Engineer: The target is a secretion system C-terminal sorting domain-containing protein from Bacteroidales: MEKNIQIYPNPTKGRLKVEIAGYENSDRCILRIYNASGQQIFSTHATSSRTELDLSSRANGIYILYISLNDRETTWKIIKK

The starting antibody Fv, with each chain numbered sequentially, is: VH: EVQLVESGGGLVQPGGSLRLSCAASGFIVNIDPMHWVRQAPGKGLEWVASITPVVGKTYYADSVKGRFTISADTSKNTAYLQMNSLRAEDTAVYYCARMDISGPNNAMDYWGQGTLVTVSS VL: DIQMTQSPSSLSASVGDRVTITCRASQSISNELAWYQQKPGKAPKLLIYSASSLQSGVPSRFSGSRSGTDFTLTISSLQPEDFATYYCQQLYYERSFTFGQGTKVEIK

Predicted starting complex, target first:
Amino acid sequence: MEKNIQIYPNPTKGRLKVEIAGYENSDRCILRIYNASGQQIFSTHATSSRTELDLSSRANGIYILYISLNDRETTWKIIKK
Amino acid sequence: EVQLVESGGGLVQPGGSLRLSCAASGFIVNIDPMHWVRQAPGKGLEWVASITPVVGKTYYADSVKGRFTISADTSKNTAYLQMNSLRAEDTAVYYCARMDISGPNNAMDYWGQGTLVTVSS
Amino acid sequence: DIQMTQSPSSLSASVGDRVTITCRASQSISNELAWYQQKPGKAPKLLIYSASSLQSGVPSRFSGSRSGTDFTLTISSLQPEDFATYYCQQLYYERSFTFGQGTKVEIK
């Protein structure tokens, strides 16, 4: 089934959501965030169609959100202001 | 102004090696993915490899896996393609391109002018 | 790998004609498709991203659309400068970033 990923808000003040349209309980979805220095600052598994991520305690700047959804890997630029 | 300039192309024998460079200006080679795309004479475009420099994440087309290595040196604002065990079918113009992943745009929005690699006896 | 099948492989048209080029993906790629224009001896130029979004600086006579796995590039009124080869590219699976075979547009 077609899966669509939306990430918002971007830019964010710290909190953002990853929504996966077409999410199924059998899906395997890993979310990782890296800072601009390439350090992984956290990793989690999606357990539903919506995952909240919180960068409120992190410095302003650009982050990389890496999403592995089953066999699909995608990379997203996140702007924290 | 964003610019990408490829260099390092030339004539090389089968089994040989060549290193291509893609010097960037007008943006920082760090977060946006960088790609190599080739085009054999009279043929279409073929994606070859990509790297997300800040994390070192790489992907390769099956046709080049094990022979080609993409890399980046962020201090020189440059991406590279190391090509080993070259074959005649690797003969092509090699382009580098930037992929902008900000917001909804995830296409190759800037391309270099290409560098010709000829693999021939 | 995702196959991108472009049609036609070539076409001839007159200035002012409406031209359509089709690209079919072998499986769902959502809206993650781009269209490029390439003139002889030049690098490709991005026209359309996300299936239907017009890149900045591209004339409004270019448009893109999606129906399922079928994607269409339309030139509403062909101009002499539109002589080129056009490529679609899927950007859904990062491990392949596959291009279509190309469509050569010739101006009568």
């Amino acid at each position: 089934m077609e899966k669509n990923i939306q990430i918002y808000p971007n830019p964010t003040k710290g909190r953002l959501k990853v929504e996966i349209a077409g999410y199924e309980n059998s899906d395997r979805c890993i979310l990782r965030i890296y800072n601009a220095s390439g350090q992984q600052i956290f990793s989690t598994h999606a357990t539903s169609s919506r995952t909240e991520l919180d960068l409120s305690s992190r410095a302003n700047g650009i982050y990389i959100l890496y999403i592995s959804l089953n066999d699909r890997e995608t990379t997203w630029k996140i702007i924290k202001k | 102004e964003v610019q990408l300039v490829e260099s390092g192309g030339g004539l090389v024998q089968p089994g040989g090696s060549l290193r291509l460079s893609c010097a960037a200006s007008g943006f920082i080679v760090n977060i946006d993915p960088m790609h190599w795309v080739r085009q054999a004479p009279g043929k279409g475009l073929e994606w070859v490899a990509s790297i997300t420099p800040v994390v070192g994440k790489t992907y390769y087309a099956d046709s080049v896996k094990g022979r080609f290595t993409i890399s980046a040196d962020t201090s020189k604002n440059t991406a590279y393609l190391q090509m080993n065990s070259l074959r005649a079918e690797d003969t092509a113009v090699y382009y580098c391109a930037r992929m902008d992943i900000s917001g909804p745009n995830n296409a190759m929005d800037y391309w270099g002018q290409g560098t010709l690699v000829t693999v021939s006896s | 790998d995702i196959q991108m099948t472009q049609s036609p492989s070539s076409l001839s048209a007159s200035v002012g004609d409406r031209v359509t080029i089709t690209c079919r993906a072998s499986q769902s790629i959502s809206n993650e498709l781009a269209w490029y224009q390439q003139k002889p001896g030049k690098a490709p130029k991005l026209l359309i991203y996300s299936a239907s979004s017009l890149q900045s600086g591209v004339p409004s006579r270019f448009s893109g659309s999606r129906s399922g796995t079928d994607f269409t590039l339309t030139i509403s009124s062909l101009q002499p400068e539109d002589f080129a080869t056009y490529y679609c590219q899927q950007l859904y699976y990062e491990r392949s970033f596959t291009f279509g075979q190309g469509t050569k547009v010739e101006i009568k």

Analyst: Every structure and binding effect here is a computer prediction rather than a measurement.

Engineer: What happens with heavy-chain V54L plus light-chain S30Y, Y92L and R95Q?

Analyst: That variant is predicted to bind far worse. Originally, heavy-chain Val54 rests against target Ala36 and Ser37, while light-chain Ser30, Tyr92 and Arg95 make polar contacts with target Asn4, Arg72 and Glu73, respectively. The variant cannot be placed reliably, so its contacts are unknown.

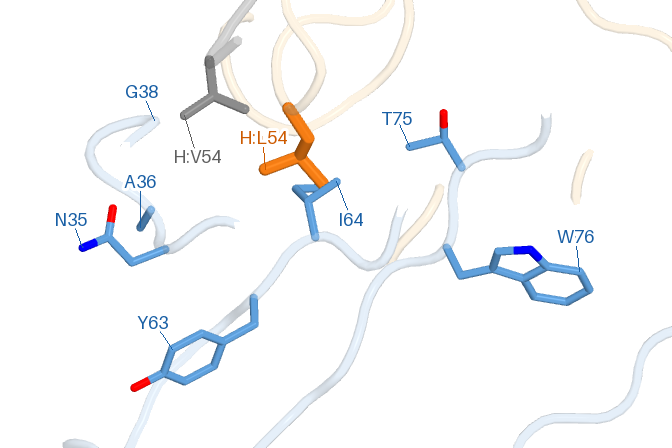
Heavy-chain V54L overlaid on the earlier pose near target Ala36 and Ile64, with the old side chain gray, the new one orange and target residues blue. Dashes in these pictures mark polar contacts in a single prediction; a bond that most other predictions lack is treated as absent in the text.

Engineer: How about heavy-chain D32S with light-chain S30R?

Analyst: The pair is expected to reduce affinity. Heavy-chain Ser32 cannot make the aspartate's salt bridge to target Lys77. Light-chain Arg30 hydrogen-bonds to the backbone of target Lys3, but brings a positive charge close to target Arg72. Either electrostatic change could hurt.

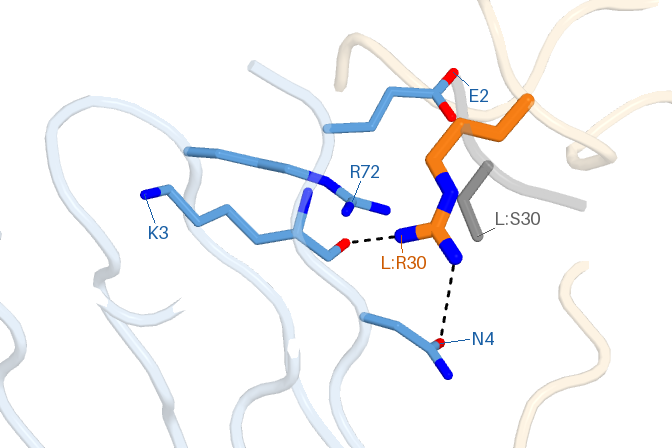
Light-chain S30R with target Glu2, Lys3, Asn4 and Arg72.

Engineer: And heavy-chain V54H with light-chain E32Y?

Analyst: This is expected to be a weaker binder. Heavy-chain His54 hydrogen-bonds to the backbone of target Asn35, and light-chain Tyr32 to target Asn4 and the Ile5 backbone. However, the salt bridge from light-chain Glu32 to target Arg72 disappears, and the new bonds may not compensate.

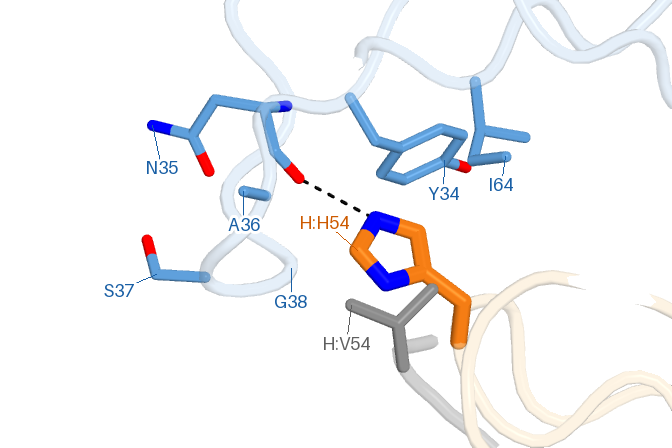
Heavy-chain V54H with target Asn35, Ala36, Gly38 and Ile64.

Engineer: What do heavy-chain N30L and V55S do?

Analyst: They are computed to be unfavorable. Heavy-chain Asn30 only grazes target Ala36, while Val55 leans on target Tyr34, and neither replacement holds a contact. A small polar serine is probably a poor partner for that aromatic ring.

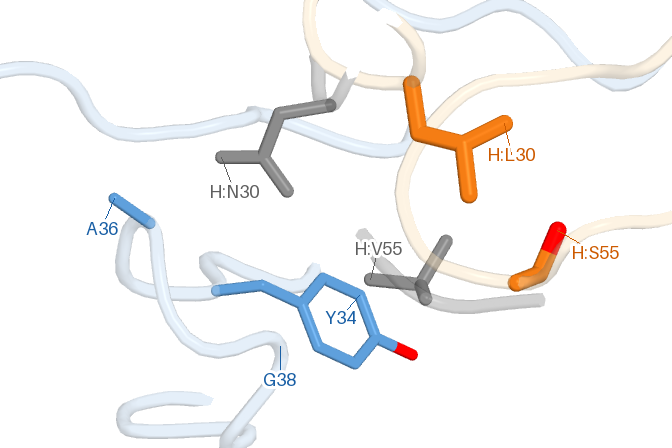
Heavy-chain V55S and N30L near target Tyr34, Ala36 and Gly38.

Engineer: Next come heavy-chain I31M and D32E with light-chain Y92A and R95N.

Analyst: Predicted binding is much worse, with no dependable pose. The substitutions disturb heavy-chain Ile31's hydrophobic contact with target Ile62 and Ile64, light-chain Tyr92's contact with target Arg72, and the residues bridging to target Lys77 and Glu73. Their individual effects cannot be separated.

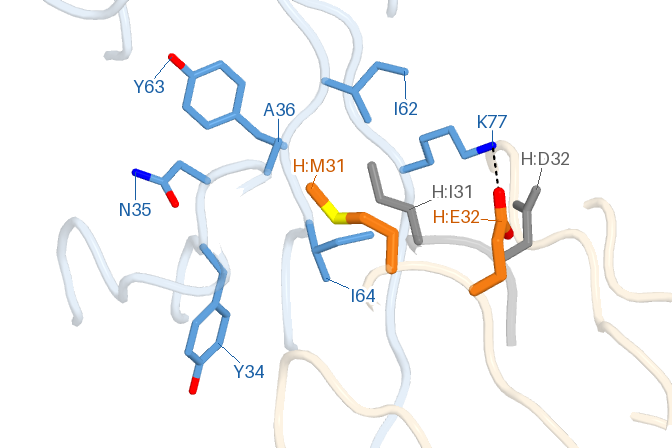
Heavy-chain I31M and D32E near target Ile62, Ile64 and Lys77.

Engineer: What about heavy-chain Y59N with light-chain S30R, Y93I and E94L?

Analyst: A large drop in affinity is expected. Heavy-chain Tyr59 normally hydrogen-bonds to target Glu73, and light-chain Tyr93 and Glu94 lie along the target strand from Arg72 to Thr75. Changing these together may loosen that strand's hold, though the variant's position is too uncertain to tell.

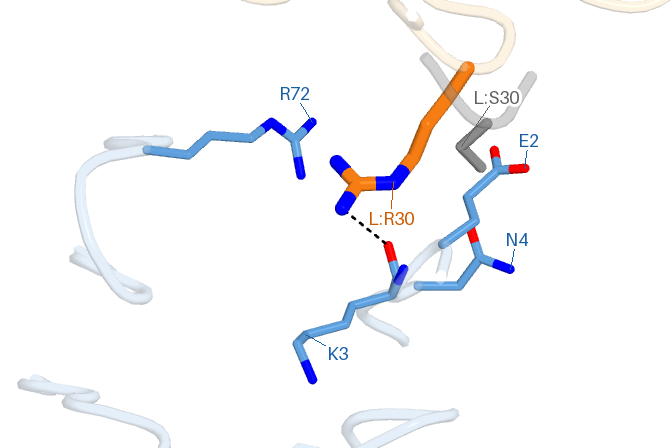
Light-chain S30R near target Glu2, Asn4 and Arg72.

Engineer: How does heavy-chain I31Y fare with light-chain R95G?

Analyst: It is predicted to bind about as well, so the starting design stays. Heavy-chain Tyr31 keeps target Ile62 and trades Ile64 and Lys77 for Ala36. Light-chain Gly95 gives up the salt bridge to target Glu73, which suggests that bridge is dispensable, unless other changes offset it.

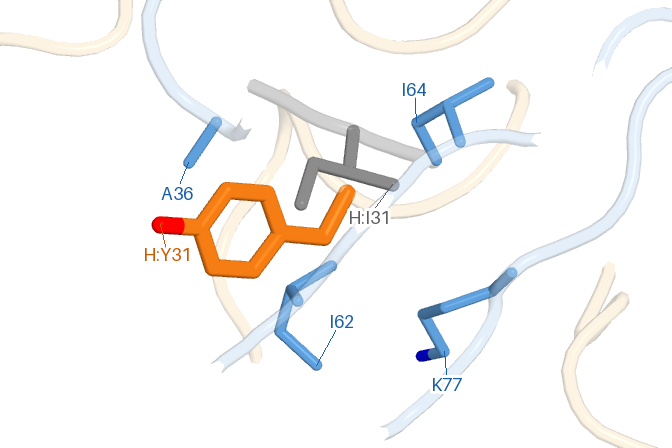
Heavy-chain I31Y with target Ala36, Ile62, Ile64 and Lys77.

Engineer: And heavy-chain D32N with V54P?

Analyst: These are computed to be strongly unfavorable, and no clear binding arrangement emerges. Asparagine lacks the charge that pairs with target Lys77, while proline may distort CDR-H2 beside target Ala36 and Ser37.

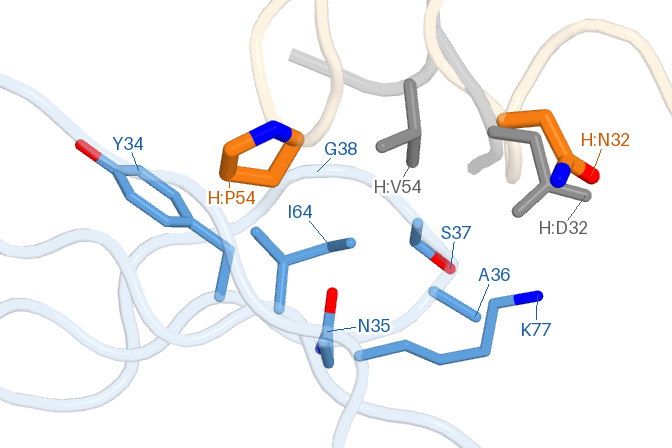
Heavy-chain V54P and D32N overlaid on the earlier pose near target Ala36, Ser37 and Lys77.

Engineer: Suppose light-chain R95G is paired with heavy-chain V54D.

Analyst: That is expected to be a far weaker binder, without a trustworthy pose. Since R95G is tolerated alongside heavy-chain I31Y, suspicion falls on heavy-chain Asp54. It would put a charge where valine meets uncharged target Ala36 and Ser37.

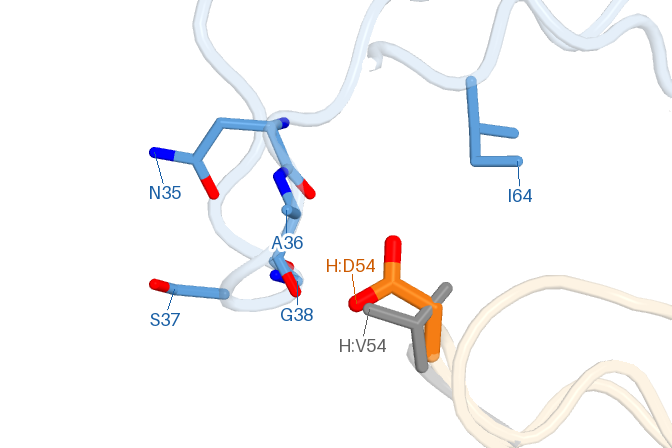
Heavy-chain V54D overlaid on the earlier pose near target Ala36, Ser37 and Ile64.

Engineer: What comes of heavy-chain N106R with light-chain E94W?

Analyst: The pair is expected to enhance affinity and is carried forward. In CDR-H3, Asn106 has no lasting contact, whereas the longer arginine reaches target Trp76 and hydrogen-bonds to the Thr75 backbone. In CDR-L3, Trp94 loses the glutamate's bond to that backbone but lies against target Thr74 and Thr75. Heavy-chain Ile101 also gains a backbone-to-backbone hydrogen bond with target Lys77. Fuller coverage of this strand may explain the gain.

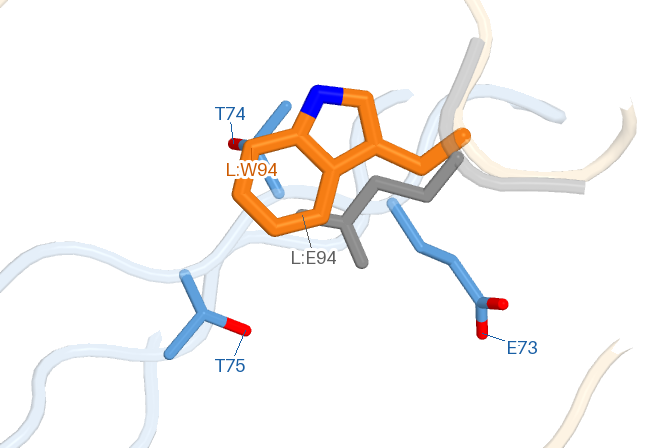
Light-chain E94W with target Glu73, Thr74 and Thr75.

Engineer: On that background, what about heavy-chain V54L with light-chain S30N, Y92Q and Y93H?

Analyst: This variant is predicted to bind far worse than the best design so far. Heavy-chain Leu54 and light-chain Asn30 both add contacts. But light-chain Gln92 loses the tyrosine's hydrogen bonds to target Lys3 and Arg72, and His93 lets go of Arg72. Those losses may outweigh the additions.

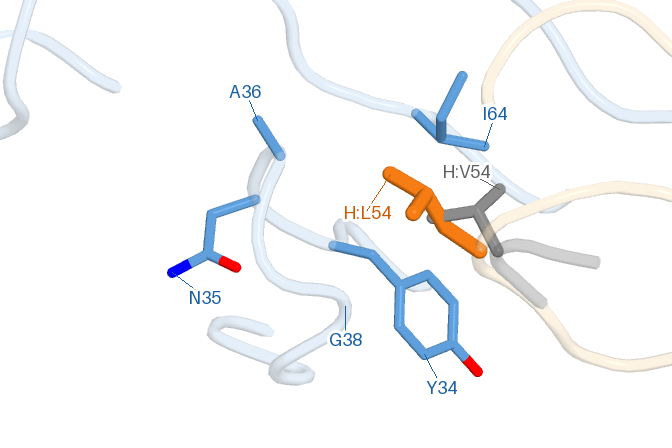
Heavy-chain V54L with target Ala36, Gly38 and Ile64.

Engineer: How do heavy-chain I28D, N30Q, V55I and P104S compare?

Analyst: Together they are computed to be favorable, giving the best design so far. Heavy-chain Gln30 hydrogen-bonds to the backbones of target Ala36 and Ser37, where asparagine reaches only Ala36. Ile55 keeps the valine's contacts with target Tyr34 and Tyr66, offering more nonpolar surface. Heavy-chain Asp28 and Ser104 make no persistent contact, but no single substitution can be credited.

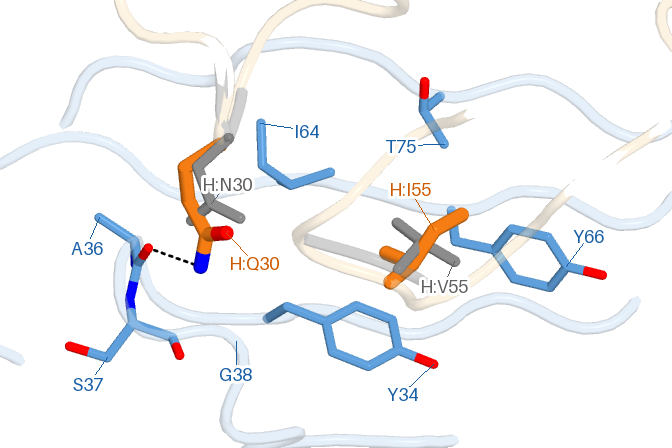
Heavy-chain V55I and N30Q with target Tyr34, Ala36, Ser37 and Tyr66.

Engineer: And adding heavy-chain T52I with light-chain F97I?

Analyst: The result is predicted to bind better, and both are kept. In CDR-H2, Thr52 only brushes target Thr75, while isoleucine settles against it, plausibly suiting the threonine's methyl group. Light-chain position 97 stays off the target, so any contribution would be indirect.

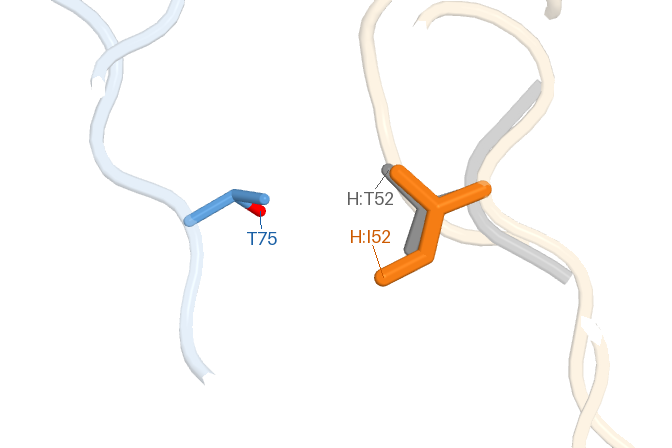
Heavy-chain T52I with target Thr75.

Engineer: What about heavy-chain K57G and R106A with light-chain Y92H and Y93I?

Analyst: Affinity is expected to fall. Heavy-chain Gly57 loses the lysine's contact with target Tyr66 and salt bridge to Glu73, and Ala106 cannot reach target Trp76. Light-chain His92 preserves the Arg72 contacts, while Ile93 loses target Asp71. Shortening the heavy-chain residues seems the likelier cost.

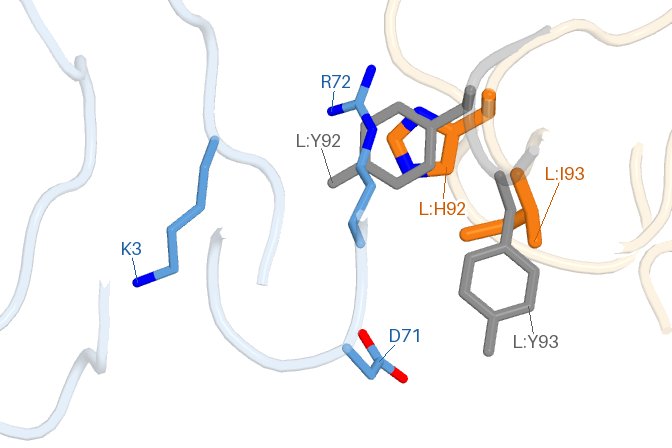
Light-chain Y92H and Y93I with target Lys3, Asp71 and Arg72.

Engineer: Now take heavy-chain S102E with light-chain S28A, Y92A and Y93R.

Analyst: Predicted affinity is essentially unchanged, and they are not adopted. Light-chain Ala28 loses a hydrogen bond to target Glu2 and Ala92 nearly releases target Arg72, but Arg93 forms a salt bridge with target Asp71, perhaps balancing them. Heavy-chain Glu102, like the serine, only skims target Lys77.

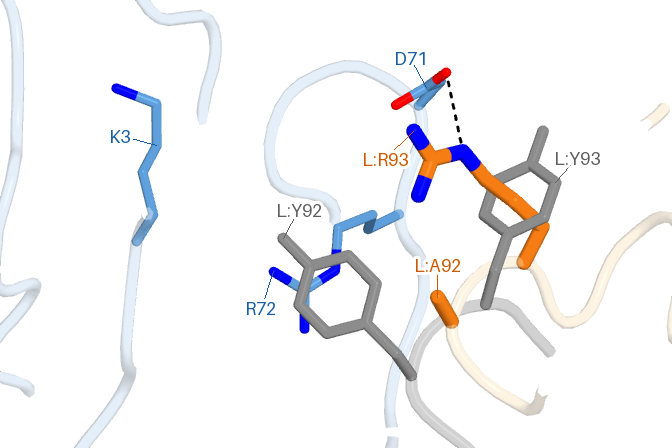
Light-chain Y93R and Y92A with target Lys3, Asp71 and Arg72.

Engineer: What do heavy-chain S104M and R106G do?

Analyst: They are computed to be unfavorable. Heavy-chain Gly106 gives up the contact with target Trp76, and Met104 does not replace it. This again suggests that the arginine's long side chain is useful against the indole ring.

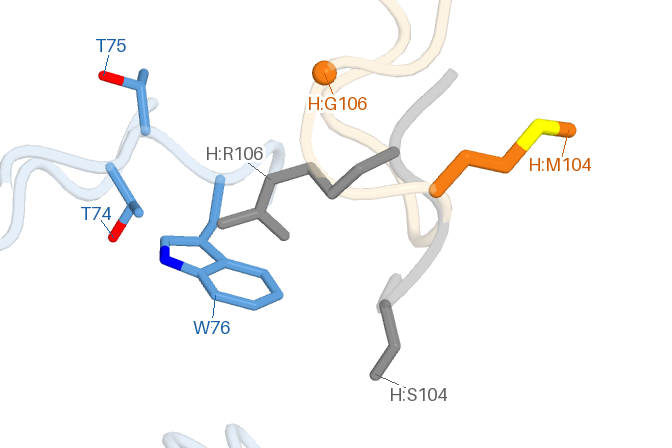
Heavy-chain R106G and S104M near target Thr74, Thr75 and Trp76.

Engineer: And heavy-chain V54Y with Y59H?

Analyst: A much weaker binder is expected. Heavy-chain Tyr54 spreads beyond target Ile64 to Tyr34, Ala36 and Gly38, adding hydrogen bonds to the loop's backbone. Yet heavy-chain Ile31 loses target Ala36 and Ile64, Gln30 loses Ser37, and His59 lacks the tyrosine's hydrogen bond to target Glu73. The large ring may be displacing its neighbors.

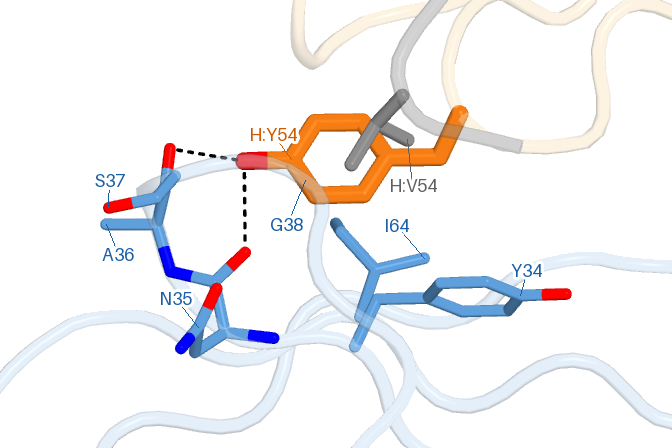
Heavy-chain V54Y with target Tyr34, Asn35, Ala36, Gly38 and Ile64.

Engineer: How about heavy-chain K57V with I101Y?

Analyst: That variant is predicted to bind worse. Heavy-chain Tyr101 keeps the isoleucine's contacts with target Thr75 and Lys77 and adds Trp76. Val57, however, reaches neither target Tyr66 nor Glu73. As with glycine there, losing the lysine's length and charge may be responsible.

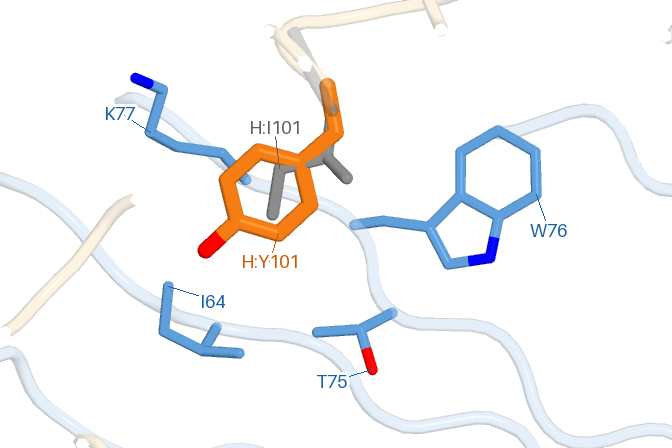
Heavy-chain I101Y with target Ile64, Thr75, Trp76 and Lys77.

Engineer: Which design is best overall?

Analyst: The one carrying heavy-chain I28D, N30Q, T52I, V55I, P104S and N106R with light-chain E94W and F97I. It is predicted to bind far better than the start, with a confidently modelled interface. Its sequence is: VH: EVQLVESGGGLVQPGGSLRLSCAASGFDVQIDPMHWVRQAPGKGLEWVASIIPVIGKTYYADSVKGRFTISADTSKNTAYLQMNSLRAEDTAVYYCARMDISGSNRAMDYWGQGTLVTVSS VL: DIQMTQSPSSLSASVGDRVTITCRASQSISNELAWYQQKPGKAPKLLIYSASSLQSGVPSRFSGSRSGTDFTLTISSLQPEDFATYYCQQLYYWRSITFGQGTKVEIK

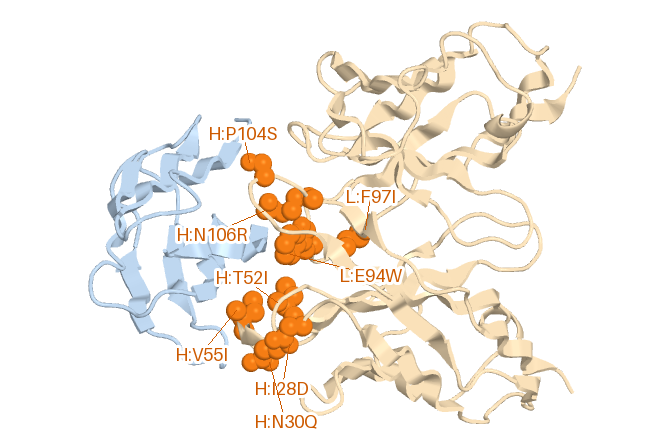
The final complex, with the target pale blue, the binder pale orange and side chains that differ from the start as orange spheres.

Engineer: So what does this target want from a binder?

Analyst: The predictions favor close coverage of the target strand from Arg72 to Lys77. That means light-chain Trp94 against Thr74 and Thr75, nonpolar heavy-chain Ile52 and Ile101 against Thr75, and a long heavy-chain Arg106 against Trp76. Around target Tyr34, Ile64 and Tyr66, they favor aliphatic heavy-chain Ile31, Val54 and Ile55, with Gln30 bonding to the nearby loop's backbone.

They also favor complementary polar partners: heavy-chain Asp32 for target Lys77, heavy-chain Lys57 and Tyr59 for Glu73, light-chain Glu32 for Arg72, and light-chain Ser30 and Arg66 near Glu2 and Asn4. Light-chain positions 92, 93 and 95 appear more adaptable, depending on the accompanying changes.

The predictions argue against neutralizing either chain's position 32, shortening heavy-chain Lys57 or Arg106, and placing arginine at light-chain position 30. Every variant replacing heavy-chain Val54 is predicted to bind worse, even those gaining contacts. Because substitutions always come in groups here, each of these preferences remains an inference.